The target is the addiction module antidote protein of the HigA family, from Bacteroidales.

Target sequence: MSGRFLIYKGFYFSNKYCIFESLRLSLKTIMNKHQDIHIHPGEILLEDVIKPAGITIKEAAGMLKVSRLTLSKILNRRGGITPNIALRIEAVFGGKADFWLRLQRTYDLEEERRNLLLHPVHLEKFRYA

Starting minibinder: DRLARAVEIASQANDSPKGRTLLALAREWLEIVEGGTESEEIVQEAERMFVKAARRFFELLRQ

This is the structural model for those sequences.
């Protein structure tokens, strides 16, 4: 498939690059205005995986072979996506476990940054000689 | 074009669950692309999730 691109439109490559750069710049502007985005990966699992699949939470828990309580905690921001659960999501629904762990890491760091702003701890940088 | 429009609309309306998840996926995609250290597989997965969320969000706007 890759060898059948329409090469006679050489500027087609340039247009694709310009589209990517335009998207990046637009998103940077939007994200700069909305730096308070704080979305638990369980919300993404519910809204972008489970609901589009047209299954119930009970059915999703059965397919993942976890308890309904475990899955419900994740979907309601009361539990984290562990590596074990990320691998189960990959096996059942596809995608990459690494991506789910990335989403969880992003959330966890945002939570902890917020916590440290509310409950400051004085820390000094380590100095090398 | 349509992806940036979807994210902009979601950012202005920021109170729907699908709009919120679209923003989160767009941010994660942007961080991956800007960082430049992730594997092609992770870049593709982030893009897939972002595009899928945007298409579903557009479907809601048309109703």

All structures and binding changes described here are computed predictions, not laboratory measurements.

## Round 1: E45W

With E45W, binding is expected to fall sharply relative to the starting design, our first parent sequence. Glu45, on binder helix 3, lies against the target's Gly95, Lys96 and Phe99, whereas tryptophan holds on to Phe99 alone. The target's Gly95–Lys96 loop probably suits a compact, acidic neighbour much better than a bulky indole. Glu45 stays.

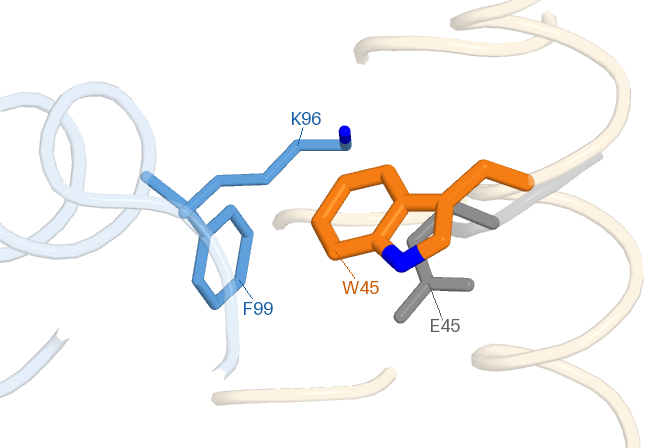
E45W beside target Lys96 and Phe99, with the old side chain in gray, the new one in orange and target residues in blue. Each close-up shows one of several predicted models, with close polar atoms joined by dashes; the text follows the consensus of the predictions, so the two can differ.

## Round 2: R27V

Against the parent sequence, R27V ranks far lower for predicted binding. From binder helix 2, Arg27 reaches across target Met31 and Ile37, hydrogen-bonds to the Ile37 backbone and forms a salt bridge with target Glu110. The variant cannot be placed reliably on the target, so its contacts are unknown, but a short, branched valine presumably lacks the reach this site needs.

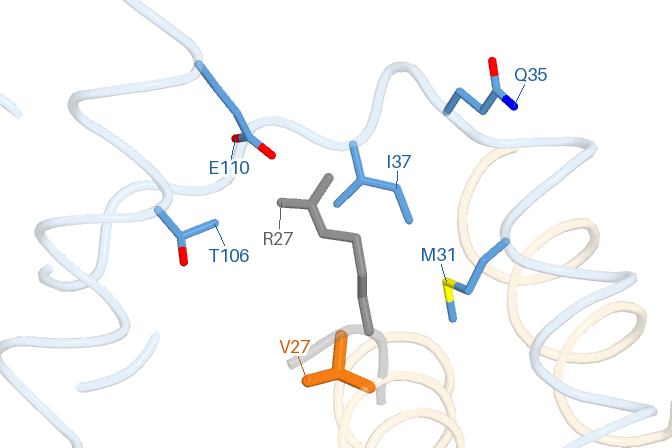
R27V laid onto the parent's pose, near target Met31, Ile37 and Glu110.

## Round 3: R56M

For R56M, the predicted outcome is a loss of affinity. Arg56 on binder helix 3 rests against target Pro52, while methionine finds no lasting partner. The binder shifts: its Lys18 gains a salt bridge to target Asp48, but its Arg20 loses the one to target Glu43, and its Leu3 and Val7 leave target Leu23 and Leu27. The arginine may help set the binder's overall seating, and it is retained.

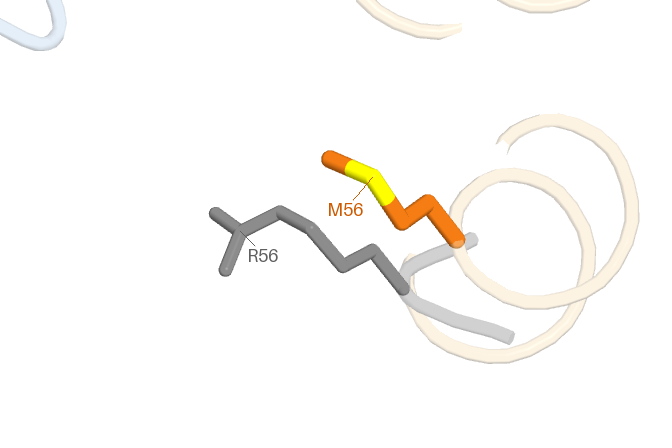
R56M, with no target residue near enough to be drawn.

## Round 4: V33I

V33I leaves the design about as good a binder in the prediction. Val33 on binder helix 2 touches target Arg24, and the slightly larger isoleucine meets target Phe20 instead. The pose moves too, with binder Leu3 and Val7 trading target Leu23 and Leu27 for Ser26 and Thr29. These exchanges seem to cancel, and the parent sequence stands.

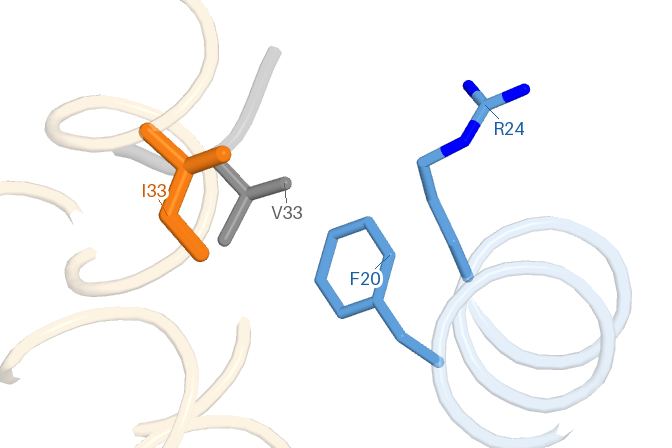
V33I with target Phe20 and Arg24.

## Round 5: L25K

What L25K produces is much weaker predicted binding. Leu25 sits midway along binder helix 2, tucked against target Ile44 and Phe99. With lysine there, no trustworthy pose emerges. The likely cause is the cost of stripping water from a charged amine to put it in a hydrophobic patch. The mutation is dropped.

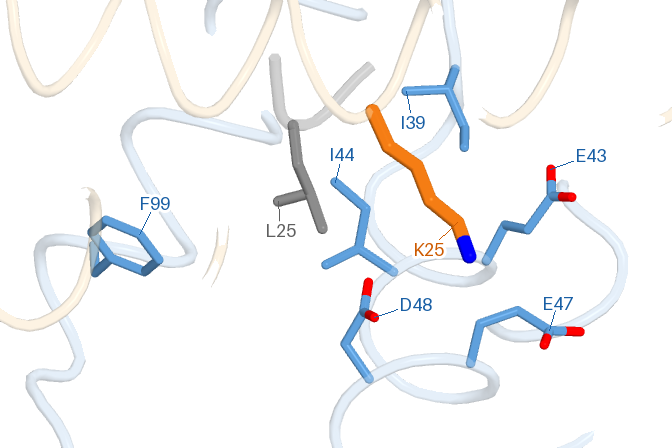
L25K among target residues including Ile44, Asp48 and Phe99.

## Round 6: R27K

Once R27K is introduced, binding is expected to increase, and this variant becomes the parent sequence. Lysine preserves the helix 2 contacts with target Met31 and Ile37, including the backbone hydrogen bond, but gives up the salt bridge to target Glu110. Elsewhere, binder Lys18 pairs with target Glu47.

Taken with the valine result, this suggests that the position needs a long side chain with a basic tip, while the Glu110 pairing is dispensable. Why lysine beats arginine is less clear.

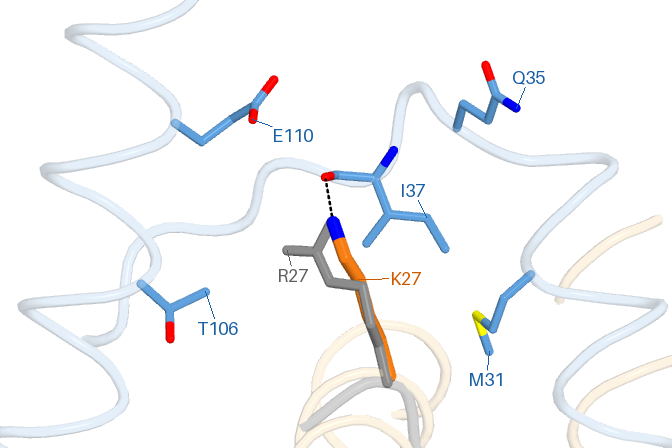
R27K near target Met31, Ile37 and Glu110.

## Round 7: R2K

Compared with the new parent sequence, R2K ranks about equally for predicted binding. At the start of binder helix 1, neither arginine nor lysine engages the target steadily, and the charge is conserved. Distant gains, such as a backbone hydrogen bond between binder Glu34 and target Arg4, bring no evident benefit, so Arg2 stays.

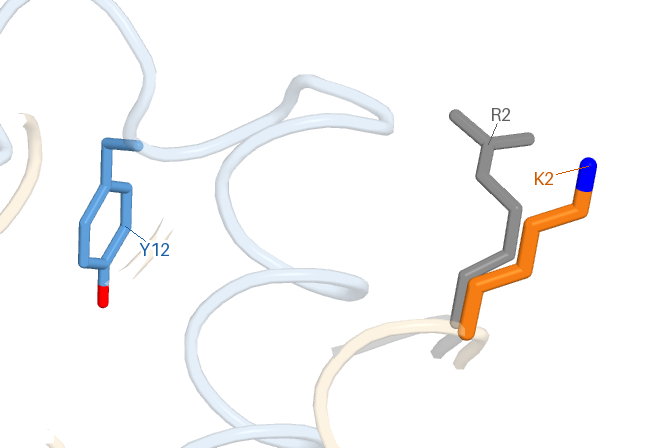
R2K with target Tyr12.

## Round 8: L60E

The predicted outcome of L60E is a gain of affinity, and the mutation is carried forward. Position 60, near the end of binder helix 3, has no persistent target contact before or after. Elsewhere, binder Ile32 and Val33 regain target Phe99 and Arg24, respectively, while the binder's Lys18 salt bridge lapses. The added negative charge may act indirectly, but local contacts do not explain the gain.

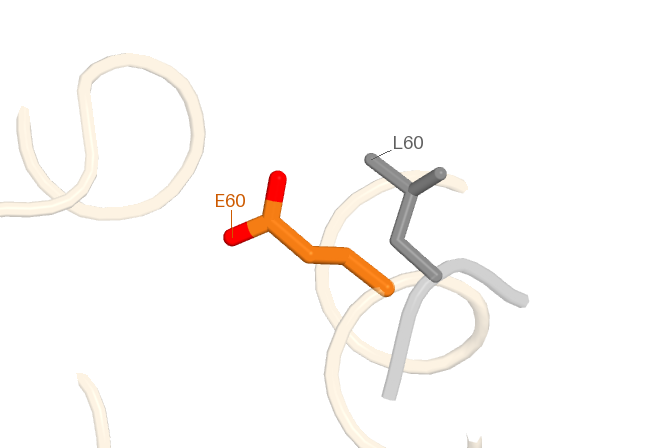
L60E, with no target residue close enough to appear.

## Round 9: L30Y

L30Y leaves predicted binding about where it was, and is not adopted. Leu30 on binder helix 2 lies along a target helix, against Arg24, Leu27, Lys28 and Met31, and tyrosine covers the same surface. An aromatic ring apparently serves as well as leucine here. The salt bridge from binder Glu34 to target Lys28 disappears at no obvious net cost.

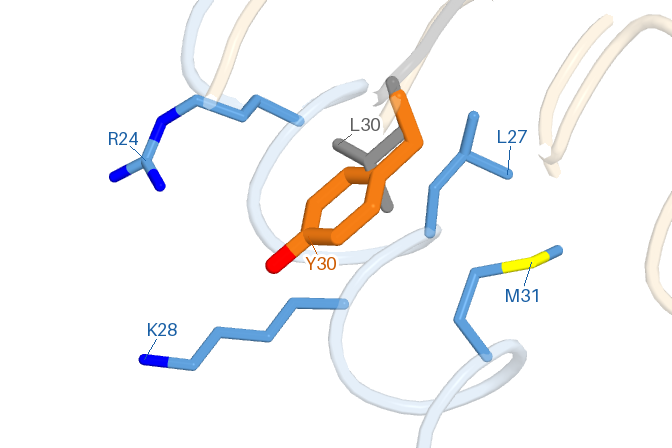
L30Y with target Arg24, Leu27, Lys28 and Met31.

## Round 10: W29F

What W29F yields is essentially unaltered predicted binding. Trp29 on binder helix 2 spans target Phe20, Leu23, Arg24 and Leu27, while the smaller phenylalanine reaches only Phe20 and Leu27. A ring against those hydrophobic side chains therefore seems sufficient. With nothing gained, the parent sequence keeps its tryptophan.

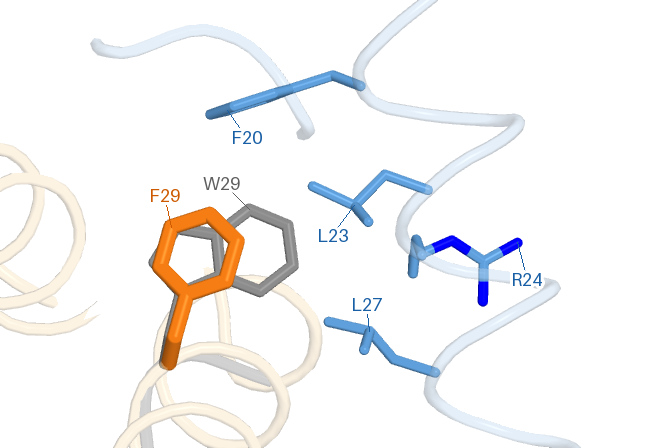
W29F with target Phe20, Leu23, Arg24 and Leu27.

## Round 11: A53Y

With A53Y in place, binding is expected to drop steeply. Ala53 on binder helix 3 only grazes target Asp48, and the tyrosine variant has no dependable pose to inspect. Light contact need not mean spare room: a large ring probably crowds the target or the binder's own helices. Alanine remains.

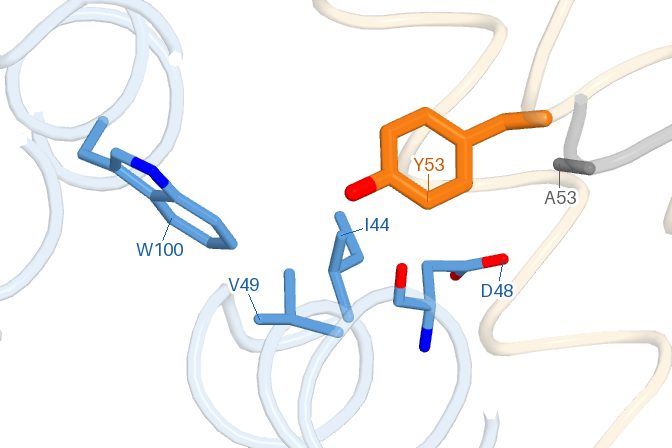
A53Y laid onto the parent's pose, with target Ile44, Asp48, Val49 and Trp100.

## Round 12: L30Q

Set against the parent sequence, L30Q ranks lower for predicted binding. Glutamine at this helix 2 position still meets target Lys28 and Met31 but loses Arg24 and Leu27. Binder Glu34 also loses its salt bridge to target Lys28, though that happens harmlessly with L30Y. The likelier culprit is the loss of the nonpolar surface that leucine and tyrosine both supply.

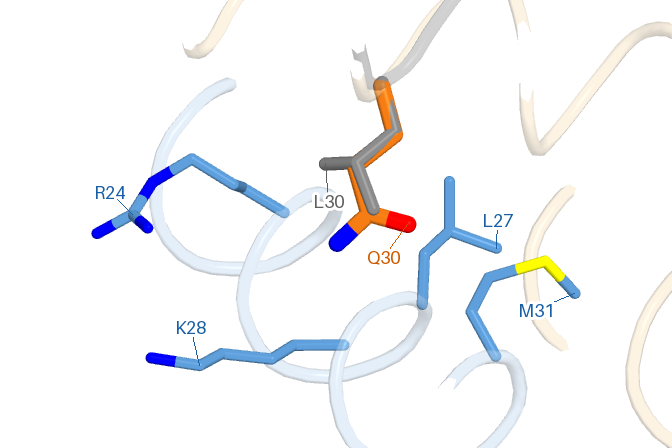
L30Q with target Arg24, Leu27, Lys28 and Met31.

## Round 13: P17H

For P17H, the prediction is no real change in affinity. Pro17 opens binder helix 2 and leans on target Glu47, and histidine does likewise without adding a polar bond. This edge of the interface appears not to depend on proline's particular shape. The parent sequence is unchanged.

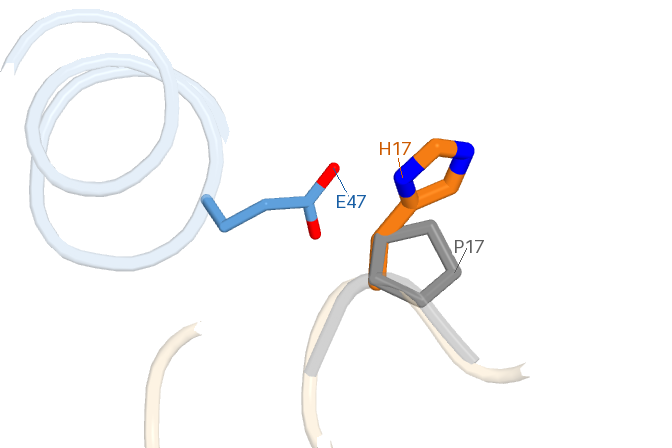
P17H beside target Glu47.

## Round 14: A46W

A46W leaves the design a weaker binder in the prediction. Ala46 on binder helix 3 sits against target Phe99, and tryptophan extends to target Arg102 and Leu103 as well. Meanwhile, the contacts of binder helix 1 rearrange, and binder Lys27 loses its hydrogen bond to the target's Ile37 backbone. The indole may act as a wedge, touching more of the target while spoiling the wider fit.

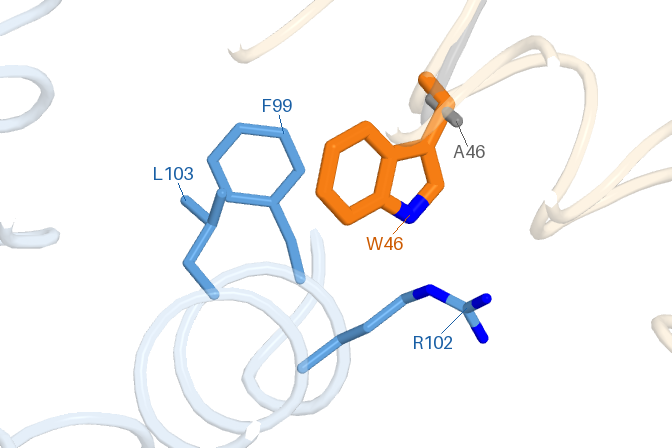
A46W with target Phe99, Arg102 and Leu103.

## Round 15: N14D

What N14D produces is tighter predicted binding, so it joins the parent sequence. Position 14, in the loop between binder helices 1 and 2, makes no sustained target contact as either residue. Nearby, binder Ala4 picks up target Leu23, binder Ser11 moves from target His34 to Ile30, and binder Lys18 again pairs with target Glu47. Aspartate might stabilize the turn into helix 2, though the contacts do not establish that.

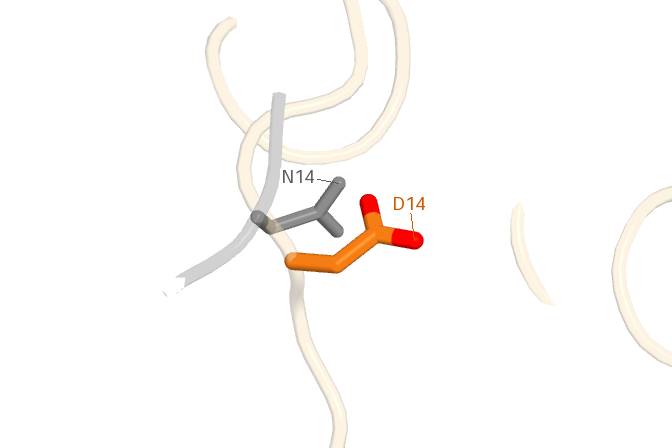
N14D, with no target residue within drawing range.

## Round 16: E45D

Once E45D is made, binding is expected to stay level, and the mutation is not kept. The shorter acid on binder helix 3 lets go of target Phe99 but stays on Gly95 and Lys96, adding a hydrogen bond to the Lys96 backbone. Tryptophan, which retains only Phe99, fares far worse, so contact with the target loop looks like this position's main job.

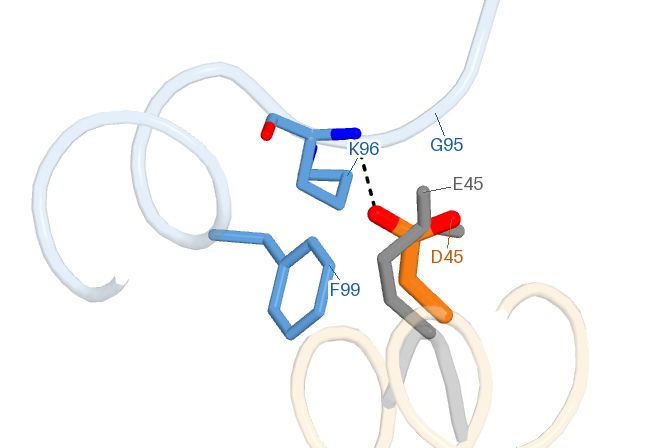
E45D with target Gly95, Lys96 and Phe99.

## Round 17: E34R

Relative to the parent sequence, E34R ranks lower for predicted binding. Glu34, at the end of binder helix 2, forms salt bridges with target Arg24 and Lys28, whereas arginine settles on nothing in the target. Reversing the charge most likely turns attraction to this basic patch into repulsion, and glutamate stays.

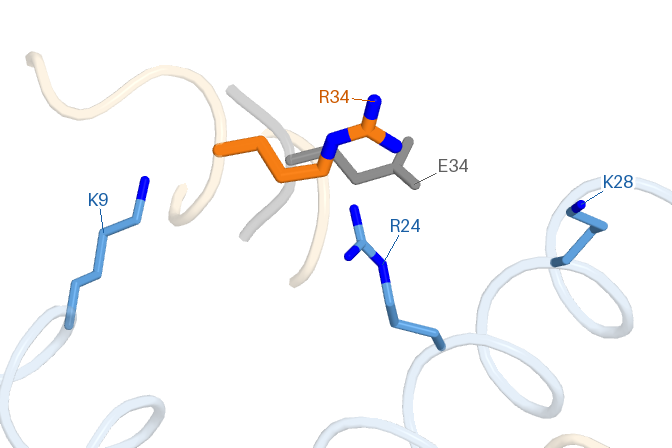
E34R with target Lys9, Arg24 and Lys28.

## What this target wants from a binder

The best design carries R27K, L60E and N14D, and is predicted to bind far better than the starting design, with a confidently modelled interface.

Final sequence: DRLARAVEIASQADDSPKGRTLLALAKEWLEIVEGGTESEEIVQEAERMFVKAARRFFEELRQ

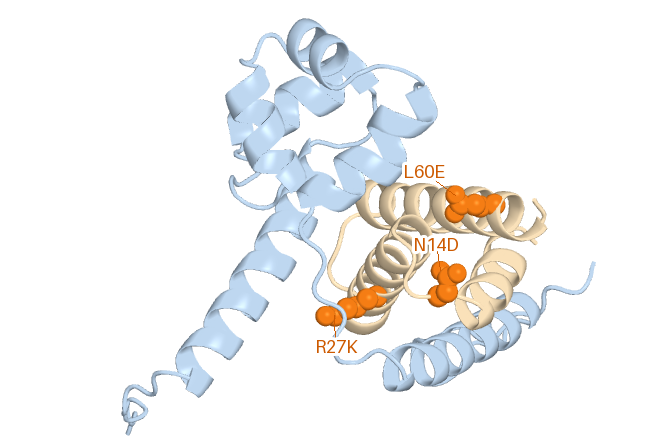
The whole final complex, with the target in pale blue, the binder in pale orange and the side chains from N14D, R27K and L60E as orange spheres.

The predictions favor a hydrophobic core built around binder helix 2. That means leucine at position 25 against target Ile44 and Phe99, an aromatic ring at 29 against target Phe20 and Leu27, and leucine or tyrosine at 30 over target Leu27 and Met31.

Around that core, they favor well-placed charges. Binder position 34 does best as an acid facing target Arg24 and Lys28, and 45 accepts either acid beside target Lys96. Position 27 prefers a long basic residue, lysine above arginine, although in the final model it retains only its packing against target Met31. Binder Arg56 is worth keeping, and ends up against target Pro52 and salt-bridged to Asp48. Acids at binder positions 14 and 60 help without steady target contact, so positions outside the interface deserve attention too.

The predictions disfavor a positive charge at binder position 25 or 34, a polar amide at 30, a short branched residue at 27 and methionine at 56. They also argue against large aromatics at 45, 46 and 53, where helix 3 seems to need modest side chains to sit closely on the target.